Side-chain replacements in a nanobody against an anti-sigma factor antagonist

The surface this nanobody covers lies near the C-terminus of its target, an anti-sigma factor antagonist. It consists of loops and short stretches of helix, where acidic side chains mix with hydrophobic ones. Nothing here rests on binding measurements; every structure and effect is a prediction.

Target sequence: MTEQPQPGGPAVESGRLRVAVAVEPGMGVVTVAGELDHDSVGALDSAFDQLTQAEVSRVLLDCRELGFCDSTGLNALLRARLSAGEAGRRFGLVAPGPQLQRLLTVTGAAEVFEVYPDLDTARVDT

Starting nanobody: QVQLQESGGGLVQAGGSLRLSCAASERTFGYQSFGWFRQAPGREREFLAQISKSGDKTYYAESVKDRTTISRDNAKNTVYLEMNNLNADDTGIYFCAASPALGRGRPSDFRYWGQGTQVTVSS

Modelled complex:
Amino acid sequence: MTEQPQPGGPAVESGRLRVAVAVEPGMGVVTVAGELDHDSVGALDSAFDQLTQAEVSRVLLDCRELGFCDSTGLNALLRARLSAGEAGRRFGLVAPGPQLQRLLTVTGAAEVFEVYPDLDTARVDT
Amino acid sequence: QVQLQESGGGLVQAGGSLRLSCAASERTFGYQSFGWFRQAPGREREFLAQISKSGDKTYYAESVKDRTTISRDNAKNTVYLEMNNLNADDTGIYFCAASPALGRGRPSDFRYWGQGTQVTVSS
């Protein structure tokens, strides 16, 4: 029971994106569903801002329910990775769907992110 | 936790070749990029080669790129380093290293390290 992320608060909608933040010992998990683009990146940025004060060494973005991400969304992910690194934190993507996987591959970004098929696999890579 | 074990070191004649292996944990192998470094006595670890998670991208230190090949066999969870035309300057401890993201070949970019295998080049 204590191995799952605890919900950090209610989900936030912006455009066609829902975002939830959960904090567990050492780890912040941001869960996204829907579409990440110009209209919705603000909600994602706000979710990462919520983790600024948390005592975590690791941030994971759970992308299982993310059906679409464009170049604006990808830039937001790259900013999040950079910000986490500047704070001494690791940043990882979990369960990117086929569309996001293609975007990461075509742009060459797949190799710069830590990427995992599920949360359990991400947790064992310590 | 990623565990790495190098093998294939030992004594090699000058002008000869080496082939090192690095066995890695099956559970995480596919999510790691790998690199090879070496360290001569009294010197800092020197980057030799790096291979991406997919295996599609390889990077080599300029000083060895013409005689060095890094490769990976995902079915065997093993990374290889081949180096030809060895000379005495190639003597040292060779380390396999791994990272969940591709970096720029600095030791600080690699999260996991093997214990190293000694290569000694005799003339």
């Amino acid at each position: 029971m204590t191995e799952q992320p605890q919900p950090g608060g209610p989900a936030v909608e912006s455009g066609r994106l829902r975002v939830a933040v959960a904090v567990e010992p050492g780890m912040g998990v941001v869960t996204v569903a829907g579409e990440l683009d110009h209209d919705s990146v603000g909600a994602l940025d706000s979710a990462f801002d919520q983790l600024t004060q948390a005592e975590v060494s690791r941030v994971l973005l759970d992308c299982r329910e993310l059906g679409f991400c464009d170049s604006t969304g990808l830039n937001a992910l790259l900013r999040a990775r950079l910000s986490a690194g500047e704070a001494g934190r690791r940043f990882g993507l979990v369960a990117p769907g086929p569309q996001l996987q293609r975007l990461l591959t075509v742009t060459g970004a797949a190799e710069v992110f830590e990427v995992y098929p599920d949360l359990d696999t991400a947790r064992v890579d310590t | 936790q990623v565990q790495l074990q190098e093998s294939g070191g030992g004594l090699v004649q000058a002008g000869g070749s080496l082939r090192l292996s690095c066995a890695a944990s099956e559970r995480t192998f596919g999510y790691q990029s790998f690199g090879w470094f070496r360290q001569a006595p009294g010197r800092e670890r020197e980057f030799l080669a790096q291979i991406s998670k997919s295996g599609d991208k390889t990077y080599y230190a300029e000083s060895v790129k013409d005689r060095t090949t890094i490769s990976r066999d995902n079915a065997k969870n093993t990374v290889y380093l081949e180096m030809n035309n060895l000379n005495a300057d190639d003597t040292g401890i060779y380390f396999c290293a791994a990272s969940p993201a591709l970096g720029r070949g600095r030791p600080s970019d690699f999260r996991y390290w093997g214990q190293g295998t000694q290569v000694t080049v005799s003339s």

Residues are numbered sequentially along each chain, not by an antibody convention. Each variant is made from the parent, the best design up to that point, and compared with it.

Variant 1. Is S54R, in CDR2, harmful or helpful to the complex with the target? Result: Harmful, the prediction says. The binder's S54 hydrogen-bonds through its backbone to the target's E111. Arginine might seem a good partner for that glutamate, but the variant cannot be placed reliably on the target, so no contacts explain the loss. The serine stays.

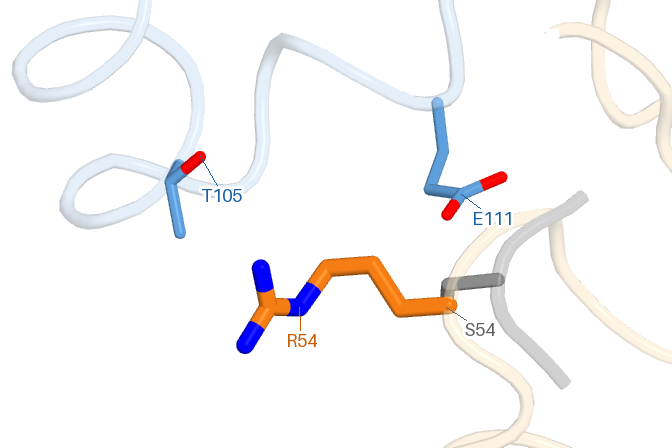
S54R near the target's T105 and E111, with the old side chain gray, the new one orange and target residues blue. Here and below, any dashes link polar atoms that lie close in one sampled model; the discussion ignores those that don't recur across predictions.

Variant 2. Does L102N, in CDR3, raise binding? Result: It doesn't; it lowers predicted binding. The binder's L102 rests against the target's E111, and their backbones share a hydrogen bond. With asparagine, the binder's position becomes uncertain. A shorter, polar side chain may sit less well here than a hydrophobic one. The leucine stays.

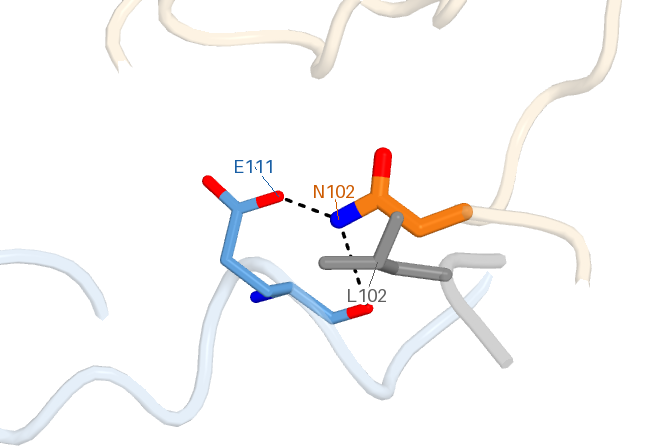
L102N beside the target's E111.

Variant 3. Does P100A, in CDR3, damage the interface? Result: No, predicted binding holds. The binder's proline touches the target's E114, while alanine touches both E114 and Y116. Elsewhere, the binder's Y31 gains contact with that same Y116, and its R111 stops leaning on the target's R90. The proline ring seems dispensable, but alanine brings no net gain and is not carried forward.

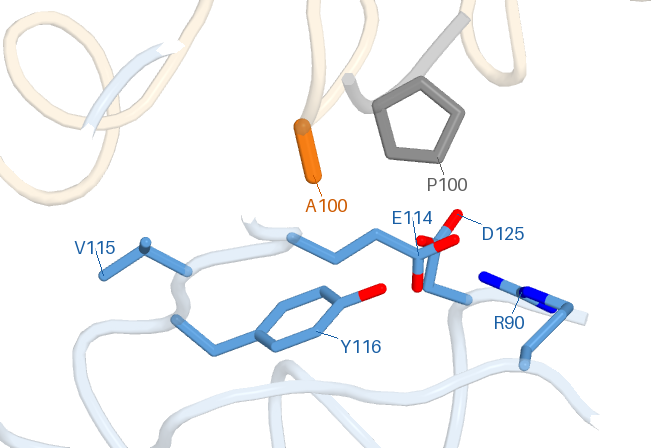
P100A with the target's R90, E114, V115, Y116 and D125.

Variant 4. Does R27F, in CDR1, weaken the interaction between binder and target? Result: Yes, it is predicted to weaken it greatly. The binder's R27 lies against the target's V124, which might seem to invite a hydrophobic residue. Yet phenylalanine leaves no dependable binding arrangement. Perhaps the positive charge matters beside this acidic stretch of the target, though the valine contact does not show that. The arginine stays.

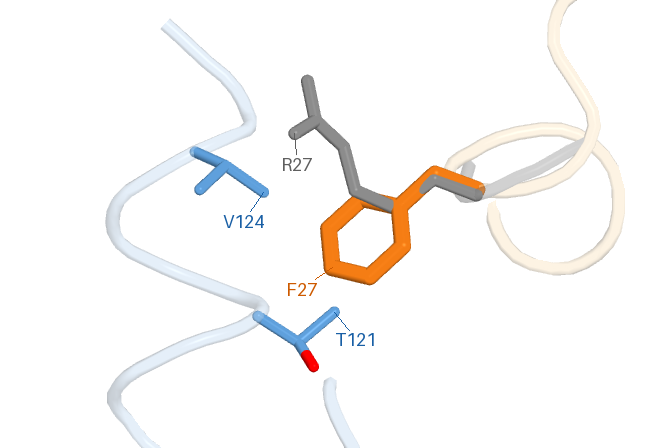
R27F, with the variant laid onto the parent's pose, near the target's T121 and V124.

Variant 5. Is Y112T, in CDR3, harmful or helpful to the complex? Result: Helpful, as modelled. The binder's Y112 hydrogen-bonds to the target's D125, whereas threonine makes no lasting contact with the target. The new contacts appear elsewhere: the binder's Y31 and P100 both meet the target's Y116, and its R111 reaches D125. Removing the bulky ring may let the loops settle more favorably. This variant becomes the parent.

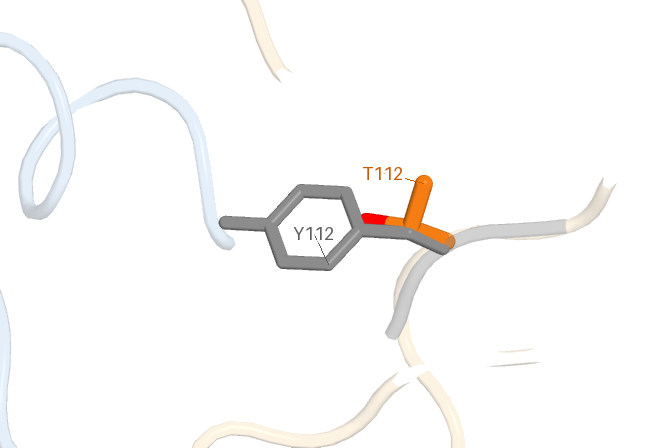
Y112T, with the old binder laid onto the new pose and no target residue close enough to be drawn.

Variant 6. Does R111K, in CDR3, raise binding? Result: It doesn't; computed binding falls. The binder's R111 lies against the target's R90 and D125, despite sharing a positive charge with R90. Lysine remains near that like charge but loses both close contacts. Arginine's broad, flat guanidinium group probably offers a surface that lysine's small amino group cannot. The parent is unchanged.

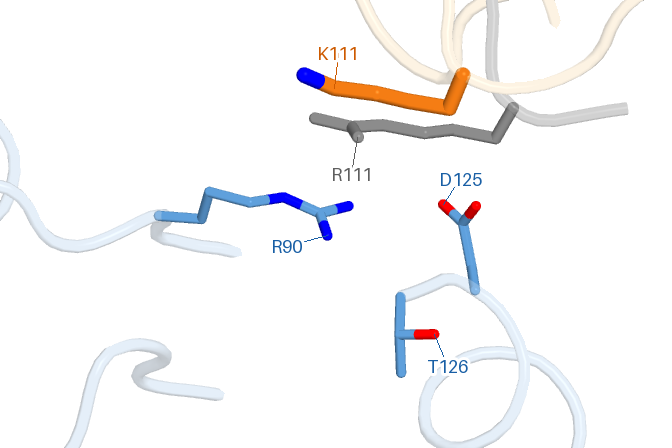
R111K among the target's R90, D125 and T126.

Variant 7. Does P100Y, in CDR3, damage the interface? Result: No, it is predicted to benefit binding greatly. In the parent, the binder's P100 touches the target's E114 and Y116 and forms a backbone-to-backbone hydrogen bond with V115. Tyrosine gives up E114 and V115 and spreads across Y116, T121 and D125. The binder's S54 also gains a side-chain hydrogen bond to the target's E111, and its R111 reaches the target's T126, while its L102 loses its hold on E111. The large ring probably fills a space that proline leaves open. This variant, Y112T/P100Y, becomes the parent.

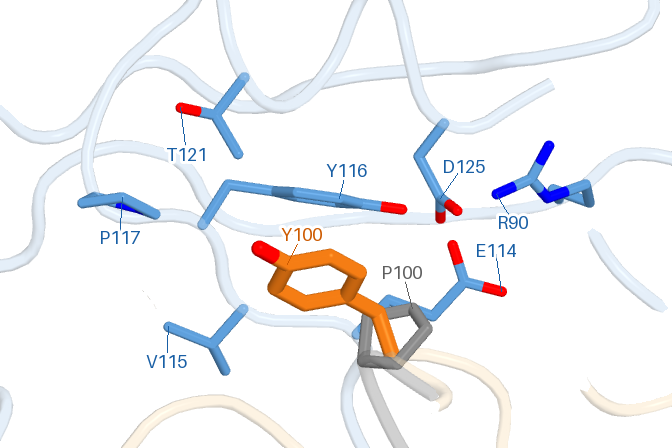
P100Y with the target's R90, E114, V115, Y116, P117, T121 and D125.

Variant 8. Does K53R, in CDR2, weaken the interaction? Result: Yes, the modelled interaction is much weaker. The binder's K53 hydrogen-bonds to the backbone of the target's A110 and F113, lies along E111 and bonds to that glutamate through its own backbone. Arginine keeps the bonds to A110 and F113 and touches V115, but loses the E111 contacts. The binder's S52 and S54 gain contacts with E111, without making up the loss. The site appears to need lysine's particular size and shape, so K53 stays.

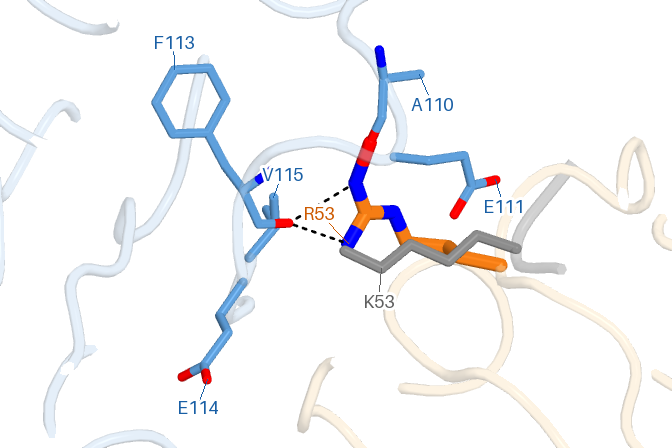
K53R beside the target's A110, E111, F113, E114 and V115.

Variant 9. Is L102I, in CDR3, harmful or helpful to the complex? Result: Neither; it is predicted to be roughly neutral. The binder's L102 now only grazes the target's E111, while isoleucine nestles against E111, V112 and F113. The binder's S54 also moves against E111 and its R111 forms a salt bridge with the target's D125, but K53 loses its backbone bond to E111. These changes may offset one another. Either hydrophobic residue seems acceptable, and leucine is retained.

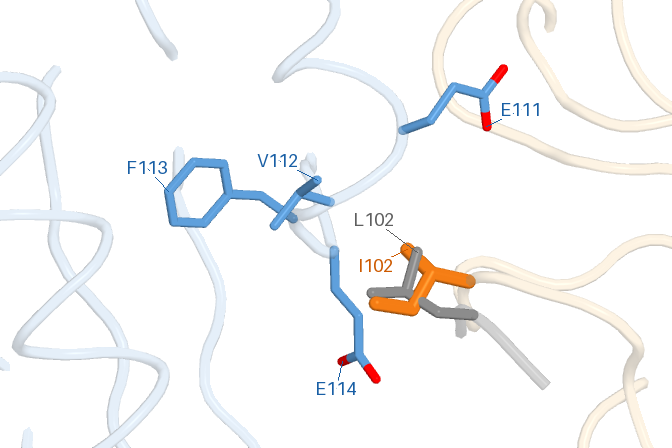
L102I next to the target's E111, V112, F113 and E114.

Variant 10. Does Y100S, in CDR3, raise binding? Result: It doesn't; it lowers predicted binding sharply. The binder's Y100 spans the target's Y116, T121 and D125. Serine touches E114 and Y116 and hydrogen-bonds to D125, but does not reach T121. The binder's L102 regains its backbone bond with the target's E111. These hydrogen bonds apparently cannot make up for the ring's broad contact, and tyrosine stays.

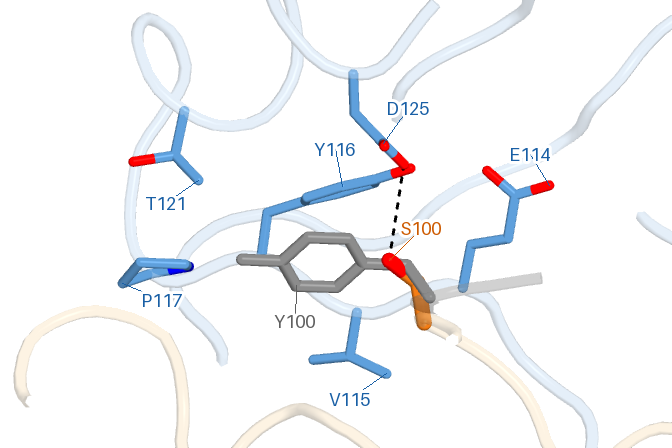
Y100S with the target's E114, V115, Y116, P117, T121 and D125.

Variant 11. Does Y31R, in CDR1, damage the interface? Result: Yes, binding is expected to suffer badly. The binder's Y31 covers the target's V115, Y116 and P117, a largely nonpolar patch. With arginine, no trustworthy placement of the binder emerges. A flexible, charged side chain is probably a poor substitute for a flat ring on this surface. The parent keeps Y31.

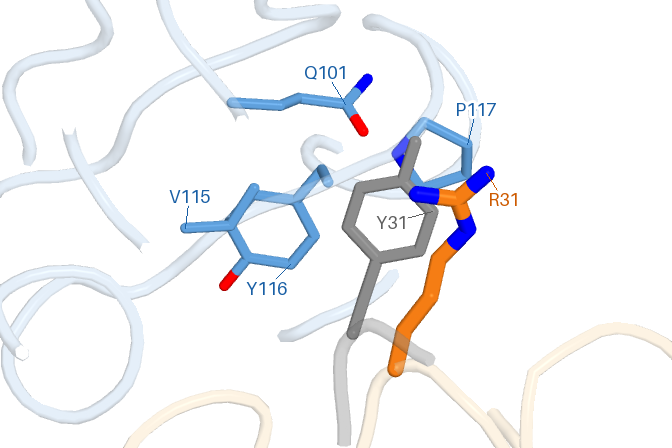
Y31R near the target's Q101, V115, Y116 and P117.

Variant 12. Does S52D, in CDR2, weaken the interaction? Result: No, the computed interaction is essentially unaffected. The binder's S52 just brushes the target's E111. Aspartate makes fuller contact with it but brings two negative charges together. The added contact and the repulsion may cancel, or both may be minor. The serine is kept.

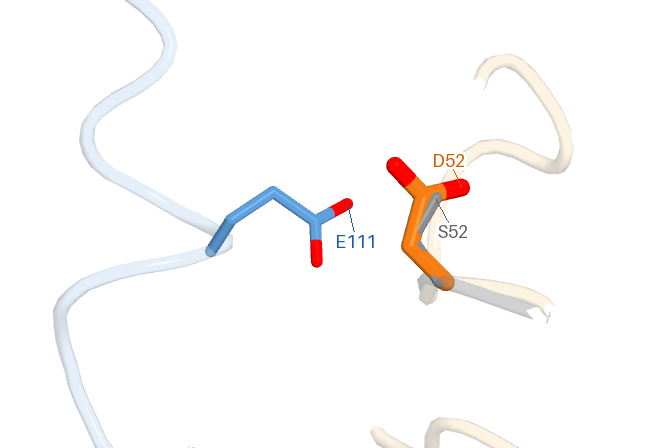
S52D beside the target's E111.

Variant 13. Is K53I, in CDR2, harmful or helpful to the complex? Result: Very harmful, by prediction. Like the binder's lysine, isoleucine lies against the target's E111 and bonds to it through the backbone. Its side chain, however, cannot donate hydrogen bonds to the backbone of the target's A110 and F113. Arginine keeps those bonds but loses E111, so the position seems to require both sets of contacts. Lysine stays.

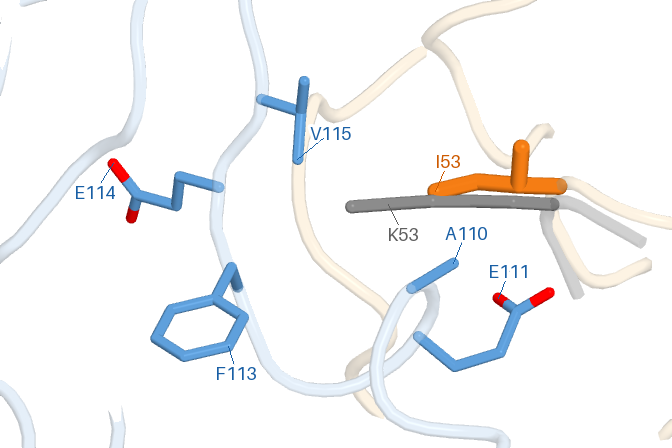
K53I beside the target's A110, E111, F113, E114 and V115.

Variant 14. Does S54K, in CDR2, raise binding? Result: It doesn't; predicted binding is flat. The binder's S54 now bonds to the target's E111 through both backbone and side chain. Lysine keeps only the backbone bond and forms no salt bridge, while the binder's D56 comes near the like-charged E111. The serine hydroxyl therefore seems dispensable. The contacts do not explain why lysine is tolerated when arginine, tried in the starting design, is not. The parent is unchanged.

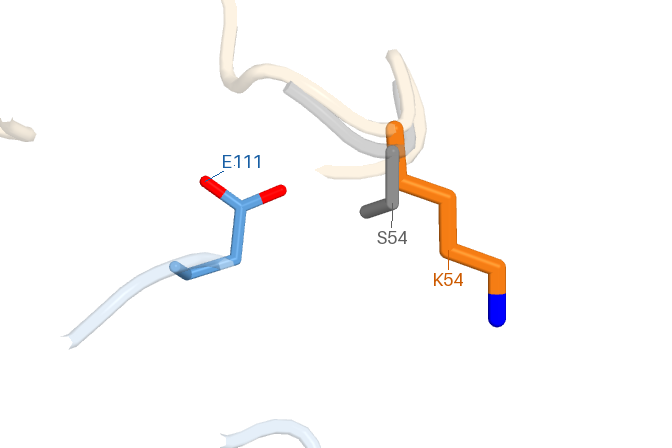
S54K beside the target's E111.

Variant 15. Does Y100R, in CDR3, damage the interface? Result: Yes, modelled binding suffers heavily. In place of tyrosine's contacts with the target's Y116, T121 and D125, arginine touches E114 and Y116, bonds to the V115 backbone and forms a salt bridge with D125. The binder's L102 regains its backbone bond with the target's E111, but S54 loses its side-chain bond there, and the binder's R111 loses the target's D125 and T126. Like proline, alanine and serine, arginine misses T121, which suggests that the ring's fit matters more than charge pairing. Tyrosine stays.

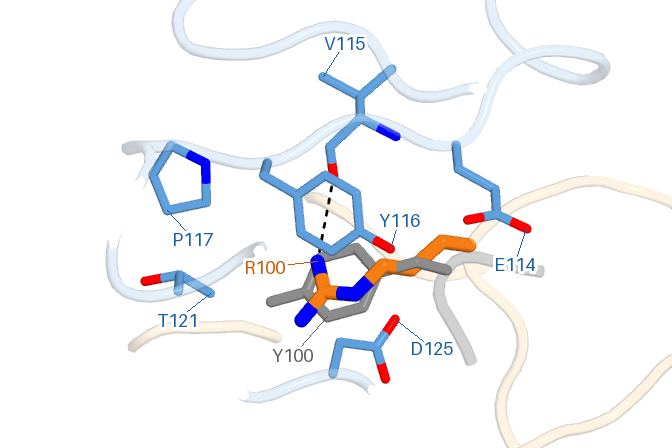
Y100R with the target's E114, V115, Y116, P117, T121 and D125.

Variant 16. Does S52Q, in CDR2, weaken the interaction? Result: Yes, it is predicted to weaken it. The binder's serine is at the edge of contact with the target's E111, and glutamine finds no stable partner. The binder's L102 gains the target's F113, but K53 loses its backbone bond to E111, and the binder's R111 moves away from the target's R90 and T126. Since the shorter aspartate is tolerated, glutamine's length may be what disturbs the fit. The serine stays.

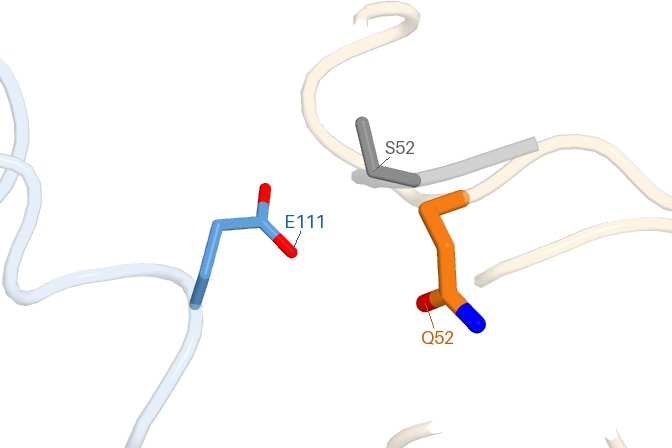
S52Q near the target's E111.

Variant 17. Is Y31T, in CDR1, harmful or helpful to the complex? Result: Strongly harmful, as computed. Where the binder's tyrosine covers the target's V115, Y116 and P117, threonine only skims V115 and P117. The binder's Y100 gains contact and a backbone bond with V115, while S54 loses its side-chain bond to the target's E111. Together with Y31R, this suggests that the patch needs a broad aromatic face. Tyrosine stays.

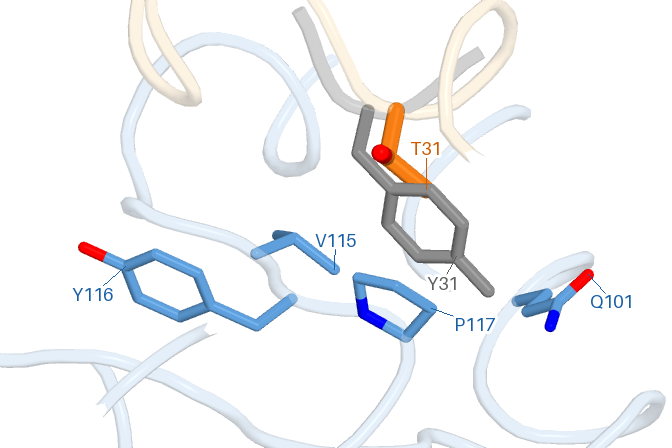
Y31T near the target's Q101, V115, Y116 and P117.

The best design overall is variant 7, which carries P100Y/Y112T. Its predicted binding is far better than the starting nanobody's, and its interface is modelled with confidence.

Final nanobody: QVQLQESGGGLVQAGGSLRLSCAASERTFGYQSFGWFRQAPGREREFLAQISKSGDKTYYAESVKDRTTISRDNAKNTVYLEMNNLNADDTGIYFCAASYALGRGRPSDFRTWGQGTQVTVSS

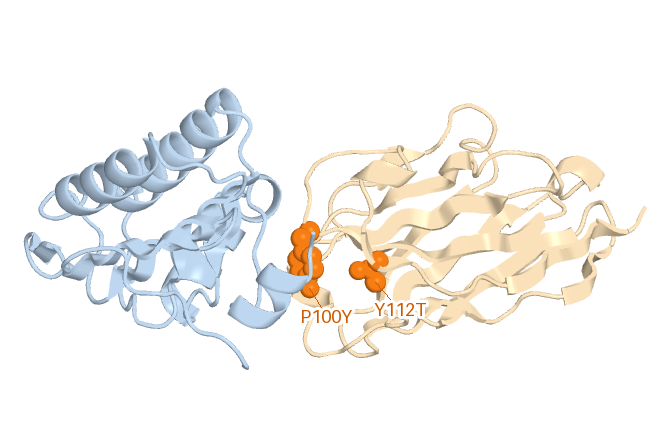
The whole final complex, with the target pale blue, the binder pale orange and the side chains that differ from the start as orange spheres.

What does this target want from a binder? The predictions favor two aromatic rings around the target's Y116: the binder's Y31 over V115, Y116 and P117, and its Y100 across Y116, T121 and D125. They favor lysine at binder position 53, where it bonds to the backbone of the target's A110 and F113 while holding E111, helped by the neighboring S54. Arginine is preferred at both flanks. The binder's R27 forms a salt bridge with the target's D118 in the final model, and its R111 lies against the target's D125 and T126.

Other binder positions allow some choice: a short side chain at 52, serine or lysine at 54, and leucine or isoleucine at 102. At 112, threonine is favored over tyrosine even though it makes no steady contact. The predictions argue against small or charged substitutes for Y31 and Y100, against phenylalanine at 27, glutamine at 52, arginine at 54 and asparagine at 102, and against even conservative swaps of K53 or R111. Although this surface is acidic, added positive charge brings no predicted gain wherever it is tried; the fit of the side chain appears to count for more.